# Substitution series for a minibinder against a nucleotidyltransferase family protein

Target, a nucleotidyltransferase family protein: MQLTTKEDIAAIIKQDEWMMNILRLVRELHLPDWWIGAGFVRSKVWDYLHEYKKRTPLPDIDVIYFDKADLSEEIEEKYQEQLRNMMLEETWSVTNQARMHTFKGDDPYTSAEEGLSRWVEIPTCVGARLTDNDQIEICAPWGVEDLVNLIVRPNPHCRDNPDSFHQRMQQKNWQKIWPRLRIITPK

Starting minibinder, 93 residues: NDEDEDYVNLRFYVRMSKKDAIKLHRELRKRLRRLFGELQIVRLSRAEGGENYYEIKIRVWKVFFDSEEELRRYVEKVKKEASEFIREFIARQ

In silico complex, binder last:
């Protein structure tokens, strides 16, 4: 099995009814500039490339958006509560990327995509959304090449602080789930 | 405990408000991740038995373990920690 492009990734998501239901549910929130990021797309791609018949479980579903008009954590919690009310069994994380730059010491972001570009691993810097016309869009600020080639590489912005990458690799045990992954360790 | 092809499942039942159940789930998930890493998934669902009755299910994925003995030792540690945490959480309410 082989994947190469964002369109290839969108096609496998479209055939996955559970993922489509999640995308439809998040779309109902009408969040500005939203994506479902990280493990949602990443795990699907890696399951597909390993030819797994069952979905590997996601520990959480990372919903991001970008809204300068309301930076409060309270509004994020309200969206999380709405999602929990509709699907109690999933663990939701909803974060406004317009407030996240301070945690990284970055200049303010201009989009949810820019916020996503700062996450720890290149294959984690991916997202999906569903348009009003039922089209799947893939966000990948660093491209999809590492993701589709089973390469786990730290984000270039994290090279000056490799401890985050090392800690994640020790905690995640991704190679036990997906044994064909190649992890590129920074010095 | 119960078990399927892929998982050992630990189940805990709590009677509390939905808001408190969500808080318990979030805090327990963080505690187990810090102590044991990410070798388990913690789920919250409604249980049969009326309003304010919830199931916390901790799923330990068998693929992470090289032997049945290693798996059982891990499951016992998680079960003990989860039981103590849930009991303490309820006492604080």
């Amino acid at each position: 099995m082989q994947l190469t492009t964002k369109e290839d990734i969108a096609a496998i998501i479209k055939q996955d009814e559970w993922m489509m239901n999640i995308l439809r549910l998040v779309r109902e929130l009408h969040l500005p500039d939203w994506w479902i990021g990280a493990g949602f797309v990443r795990s699907k791609v890696w399951d597909y490339l390993h030819e797994y018949k069952k979905r590997t479980p996601l520990p959480d579903i990372d919903v991001i958006y970008f809204d300068k008009a309301d930076l409060s954590e309270e509004i994020e919690e309200k969206y999380q509560e709405q999602l929990r009310n509709m699907m109690l069994e999933e663990t939701w994380s909803v974060t406004n990327q317009a407030r996240m730059h301070t945690f990284k010491g970055d200049d303010p972001y201009t989009s949810a995509e820019e916020g996503l570009s700062r996450w720890v691993e290149i294959p984690t810097c991916v997202g999906a959304r569903l348009t009003d016309n039922d089209q799947i869009e893939i966000c990948a600020p660093w491209g999809v090449e590492d993701l589709v080639n089973l390469i786990v590489r730290p984000n270039p912005h994290c090279r000056d602080n490799p401890d985050s990458f090392h800690q994640r690799m020790q905690q995640k045990n991704w190679q036990k789930i997906w044994p064909r992954l190649r992890i590129i360790t920074p010095k | 405990n119960d078990e399927d092809e892929d998982y050992v499942n630990l189940r805990f039942y709590v009677r509390m408000s939905k808001k408190d159940a969500i808080k318990l789930h979030r805090e327990l998930r963080k505690r187990l991740r810090r102590l044991f890493g990410e070798l388990q998934i913690v789920r919250l669902s409604r249980a049969e038995g009326g309003e304010n009755y919830y199931e916390i299910k901790i799923r330990v994925w068998k693929v992470f373990f090289d032997s049945e003995e290693e798996l059982r030792r891990y499951v016992e540690k998680v079960k003990k920690e989860a039981s103590e945490f849930i009991r303490e959480f309820i006492a604080r309410q």

The site comprised three stretches of the target: the Lys54–Asp60 loop, the Arg84–Thr91 segment running from a helix into a strand, and the largely helical Gln171–Ile177 patch. Below, target residues are labelled as such, and all others belong to the binder.

Structures and outcomes were all computed predictions, with nothing measured in the laboratory. Each round applied several substitutions to the current lead, initially the starting design, and these were carried forward only where stated.

## Round 1: His25→Ser, Phe64→Leu, Lys80→Arg

The modelled interaction was essentially unchanged. In the first helix, Ser25 lost the packing of histidine against target Thr91. Loop residue Leu64 kept target Lys176 and Ile177 but no longer reached target Asn173, and position 80 made no stable contact in either form. These losses appeared tolerable in this background.

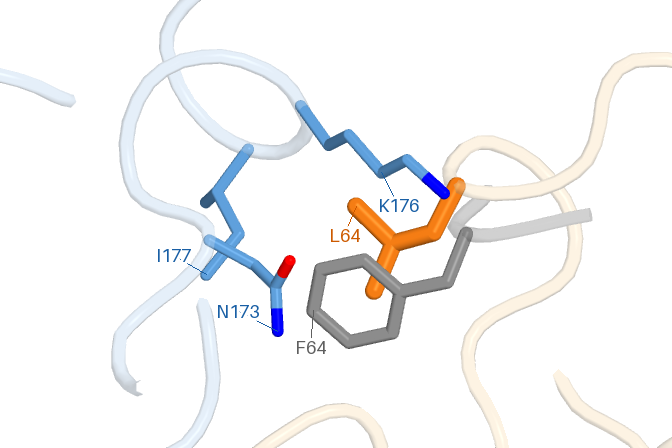
Phe64→Leu, with the old side chain in gray, the new one in orange, and target Asn173, Lys176 and Ile177 in blue. These views use one predicted model apiece and draw its polar contacts as dashes; the text counts only contacts that most of the models share.

## Round 2: Tyr7→Ile, Gly37→Leu, Arg43→Tyr, Trp61→Leu

This set was expected to reduce affinity, and the variant could not be placed reliably. Tyr7 and Trp61 had both rested against target Pro57, the tryptophan also reaching target Thr56 and Ile177, while Arg43 had paired with target Glu90. Removing two aromatic contacts and a salt bridge together plausibly left too little to hold the binder.

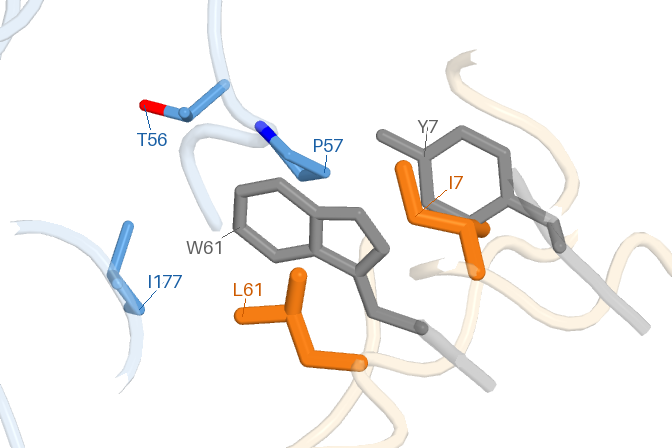
Trp61→Leu and Tyr7→Ile, with target Thr56, Pro57 and Ile177.

## Round 3: Tyr7→Phe, Lys18→Leu, Gln40→Pro, Tyr54→Phe

Predicted affinity stayed about level. Phe7 and Phe54 kept their respective contacts with target Pro57 and Leu88, suggesting that neither tyrosine hydroxyl was essential. Position 18 exchanged a hydrogen bond to target Asn85 for packing against target Leu88, and His25 gained a hydrogen bond to target Arg84. Position 40 still had no stable partner, while Ile41 left target Pro57 and two hydrogen bonds to the target backbone disappeared.

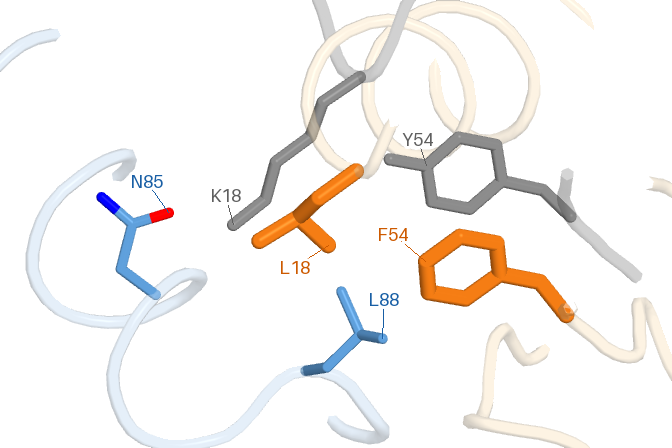
Lys18→Leu and Tyr54→Phe, with target Asn85 and Leu88.

## Round 4: His25→Trp, Arg29→Lys, Trp61→Met

The modelled interaction became weaker, with no dependable binding geometry. Arg29 had engaged target Asp60, Thr91 and the Pro59 backbone, a network that lysine's single amine may not reproduce. Added bulk beside target Thr91, or loss of the broad Trp61 ring, could equally have contributed.

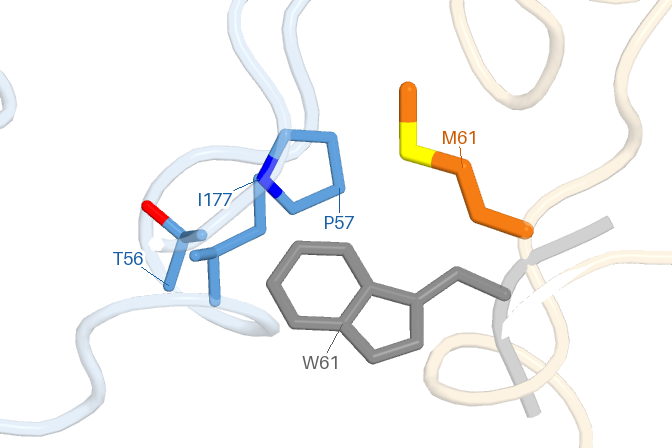
Trp61→Met, with target Thr56, Pro57 and Ile177.

## Round 5: Asp6→Trp, Ile22→Pro, Ile41→Trp

Weaker binding was predicted, and the arrangement of the complex was uncertain. Trp6 removed the charge that had paired with target Lys54, and Trp41 put a much larger group where isoleucine had fitted against target Pro57. Proline, which lacks a backbone hydrogen-bond donor, may also have disturbed the first helix.

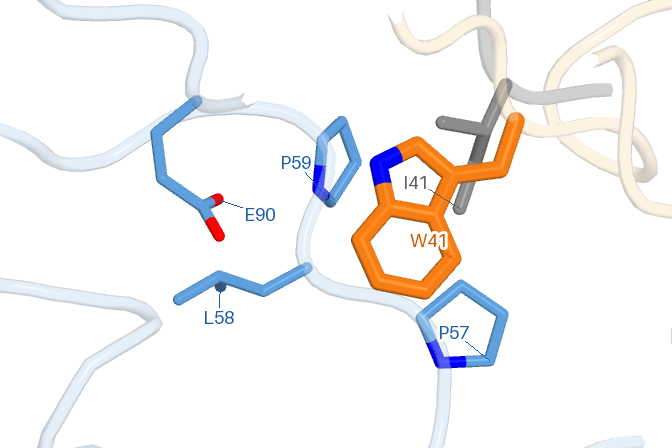
Ile41→Trp, with target Pro57, Leu58, Pro59 and Glu90.

## Round 6: His25→Gln, Arg46→Phe, Phe64→Gln

The modelled interaction became much stronger, and this variant became the current lead. On the second strand, Arg46 had only grazed target Leu88, whereas Phe46 packed against it, as did Ile22. With Leu44 and Tyr54 already there, this probably buried the target leucine more completely. Gln25 formed hydrogen bonds to target Arg84 and Thr91, and Gln64 formed one to target Asn173 while retaining target Ile177. The three contributions could not be separated.

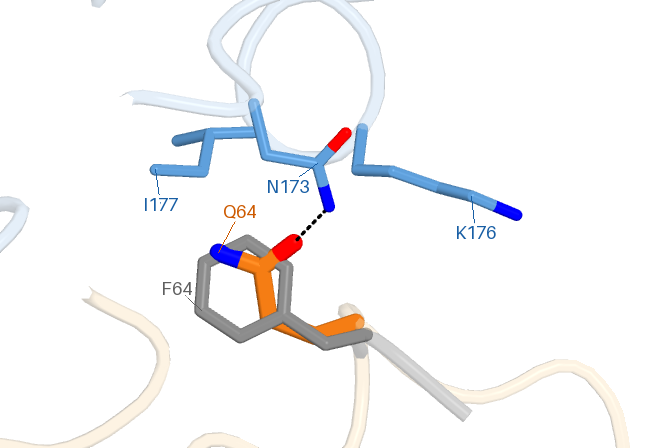
Phe64→Gln, with target Asn173, Lys176 and Ile177.

## Round 7: Glu38→Thr, Leu44→Trp, Trp61→Ile

These substitutions were expected to reduce affinity sharply. The binder shifted, and position 38 gave up its salt bridge to target Lys172 to lie against target Pro59. Trp44 met target Glu89 instead of target Leu88, and Ile61 failed to reach target Ile177. New salt bridges elsewhere apparently did not compensate for the lost hydrophobic packing.

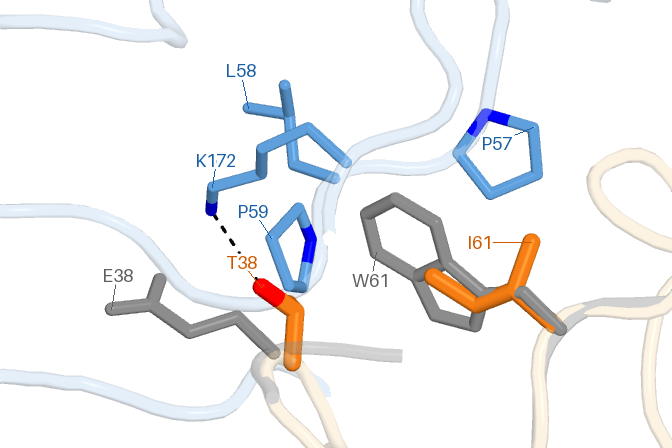
Trp61→Ile and Glu38→Thr, with target Pro57, Leu58, Pro59 and Lys172, and the old binder superposed on the new pose.

## Round 8: Gln25→Asn, Arg26→Leu, Phe46→Asp, Trp61→Tyr

Predicted affinity fell steeply. Asn25, one methylene shorter than glutamine, lost the hydrogen bonds to target Arg84 and Thr91. Asp46 only brushed target Leu88, a poor partner for a carboxylate, and Tyr61 kept target Ile177 but lost target Thr56. Position 26 remained marginal to the interface.

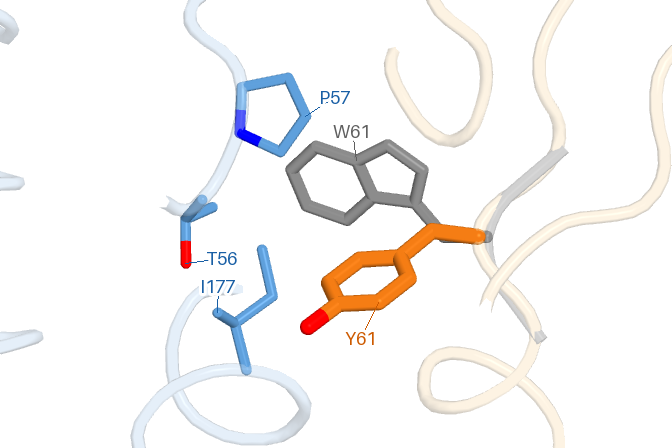
Trp61→Tyr, with target Thr56, Pro57 and Ile177.

## Round 9: Arg29→Thr, Glu38→Phe, Ser45→Gln, Phe46→Asp

A much weaker modelled interaction resulted, with the binder displaced. Thr29 lost all the arginine's contacts, including the salt bridge to target Asp60. Phe38 lay against target Arg168 and Lys172 but offered them no countercharge, and Gln45 left target Glu89. Asp46 paired with target Arg84, which seemed a poor exchange for covering target Leu88.

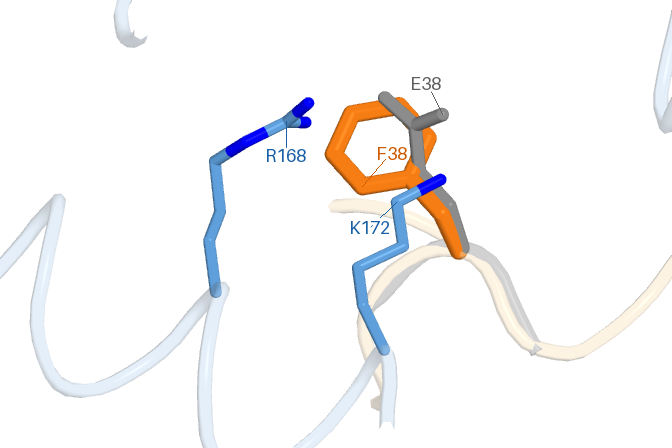
Glu38→Phe, with target Arg168 and Lys172, and the old binder superposed on the new pose.

## Round 10: Leu39→Gln, Arg43→Lys, Ser45→Tyr, Gln64→Trp

The combination was expected to reduce affinity. Trp64 spread over target Lys172, Asn173, Lys176 and Ile177, but the glutamine's hydrogen bond to target Asn173 was lost, as was the packing of position 39 there. Lys43 kept the salt bridge to target Glu90, and Tyr45 stayed on target Glu89, while Arg29 lost its hydrogen bond to the target backbone. Broader coverage evidently did not offset the losses.

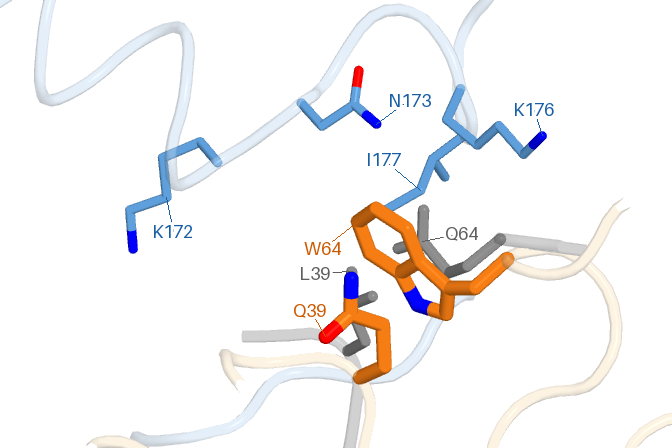
Gln64→Trp and Leu39→Gln, with target Lys172, Asn173, Lys176 and Ile177.

## Round 11: Gln25→His, Arg43→Lys, Phe46→Arg, Gln64→Phe

The modelled interaction became far weaker, and no reliable complex emerged. This variant undid round 6, including the Phe46 contact with target Leu88, and differed from the starting design only by Lys43. In that background, lysine seemed an inadequate replacement for arginine beside target Glu89 and Glu90, although it had kept the salt bridge in round 10.

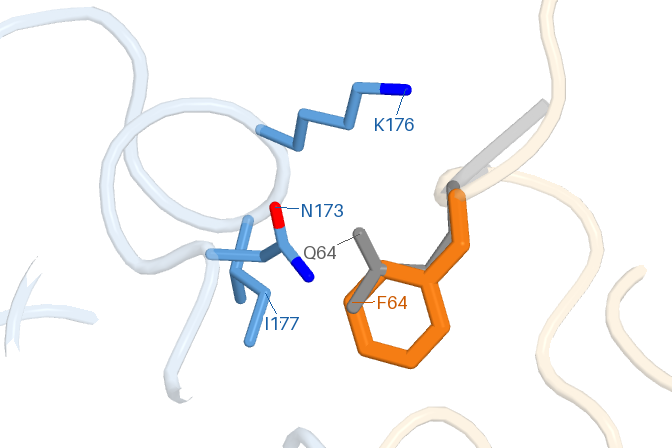
Gln64→Phe, with target Asn173, Lys176 and Ile177.

## Round 12: Gln25→Leu, Arg43→Gly, Trp61→Met

A large loss of affinity was predicted. The binder's placement was uncertain, so only the earlier contacts offered clues. Leucine could not supply the hydrogen bonds of Gln25, glycine could not pair with target Glu90, and flexible methionine probably spanned target Thr56 and Ile177 less well than tryptophan.

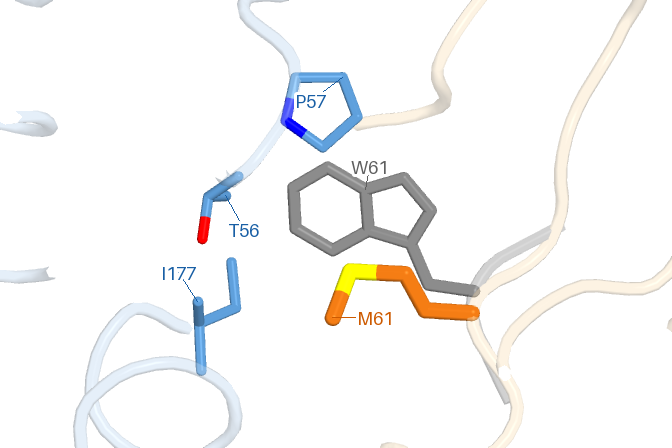
Trp61→Met, with target Thr56, Pro57 and Ile177, and the variant superposed on the earlier design's pose.

## Round 13: Tyr7→Phe, Gln25→His, Arg59→Met, Gln64→Phe

This set was expected to enhance affinity greatly, and it was carried forward as the current lead. On the third strand, Met59 packed against target Pro57, which arginine had scarcely reached. Phe7 stayed on that proline and Trp61 regained it, suggesting a better nonpolar enclosure of its ring. His25 hydrogen-bonded to target Arg84 and lay against target Thr91. Phe64 covered target Asn173, Lys176 and Ile177, with Val63 joining it on the lysine. These gains apparently outweighed contacts lost by Arg29, Glu38 and Leu39, though no substitution was tested alone.

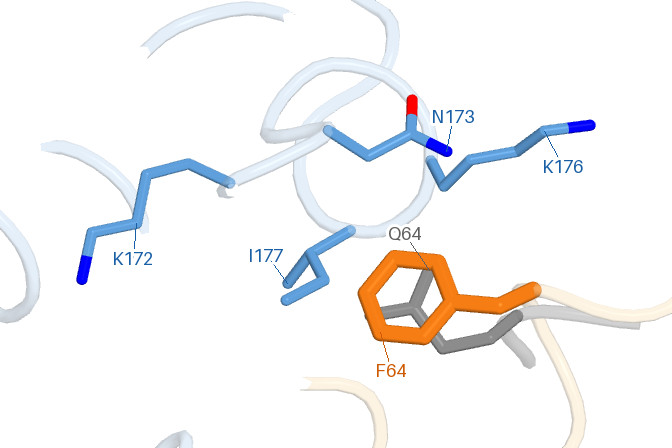
Gln64→Phe, with target Lys172, Asn173, Lys176 and Ile177.

## Round 14: His25→Val, Phe46→Arg, Asp66→Asn

The modelled interaction weakened markedly. Val25 held neither target Arg84 nor target Thr91, and Arg46 made only glancing contact with target Leu88. Arg29 formed a hydrogen bond to target Thr91 but lost target Pro59 and Asp60. Position 66 stayed peripheral, near target Lys176, and seemed the least likely cause.

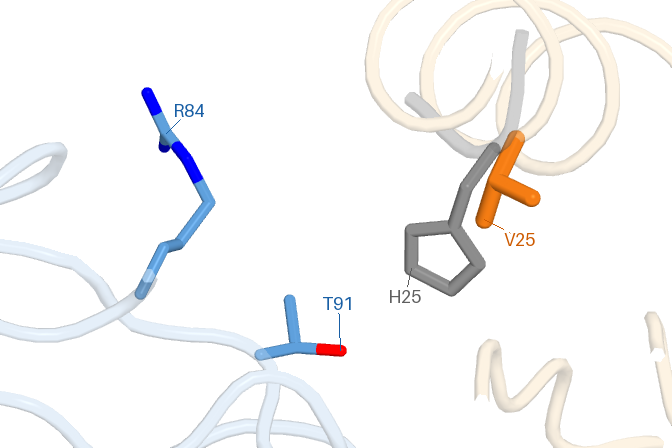
His25→Val, with target Arg84 and Thr91.

## Round 15: Phe7→Leu, Ile22→Met, Leu44→Tyr

Predicted binding was much weaker, and the complex was poorly defined. Ile22 and Leu44 had both fitted against target Leu88, so longer or bulkier replacements may have crowded that cluster. Leu7 also removed an aromatic face from target Pro57.

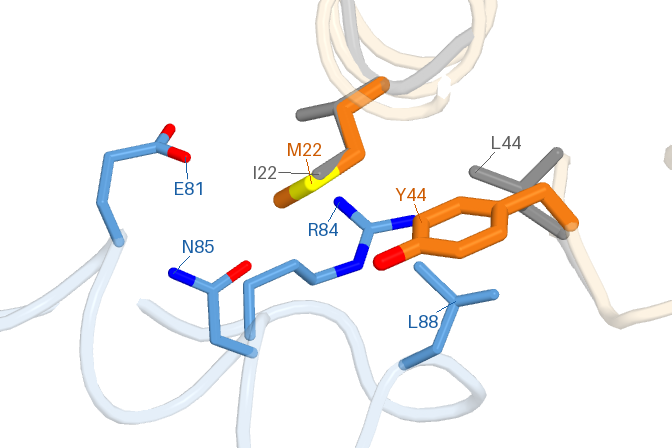
Leu44→Tyr and Ile22→Met, with target Glu81, Arg84, Asn85 and Leu88, and the variant superposed on the earlier design's pose.

## Final design and interface preferences

The round 13 variant ranked best, with a much stronger modelled interaction than the starting design. Its net substitutions were Tyr7→Phe, Arg46→Phe and Arg59→Met.

Final sequence: NDEDEDFVNLRFYVRMSKKDAIKLHRELRKRLRRLFGELQIVRLSFAEGGENYYEIKIMVWKVFFDSEEELRRYVEKVKKEASEFIREFIARQ

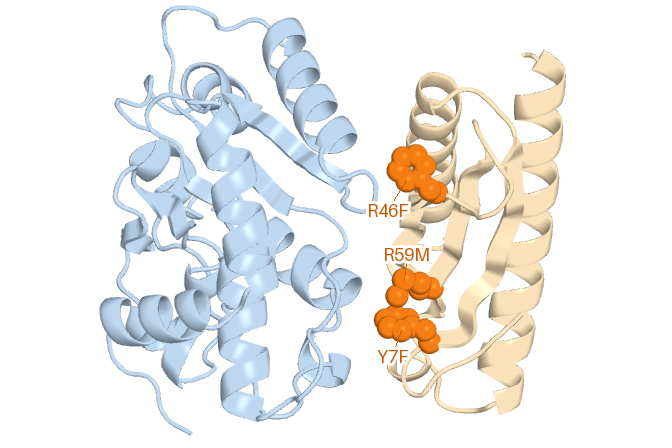
The final complex, with the target in pale blue, the binder in pale orange and side chains differing from the start as orange spheres.

The predictions favored nonpolar packing around two target residues: target Leu88, met by Ile22, Leu44, Phe46 and Tyr54, and target Pro57, met by Phe7, Ile41, Met59 and Trp61. Around these, the best designs kept Arg29 facing target Asp60, acidic Asp6 and Glu38 facing target lysines, and arginine at position 43. Position 25 suited histidine or glutamine, both able to hydrogen-bond to target Arg84, and position 64 accepted phenylalanine or glutamine against target Asn173 and Ile177.

The predictions disfavored every variant that replaced Trp61, Phe46, Arg29, Glu38 or Arg43, or that put a large aromatic residue at position 41 or 44. Because substitutions came in groups, these individual preferences remained inferences.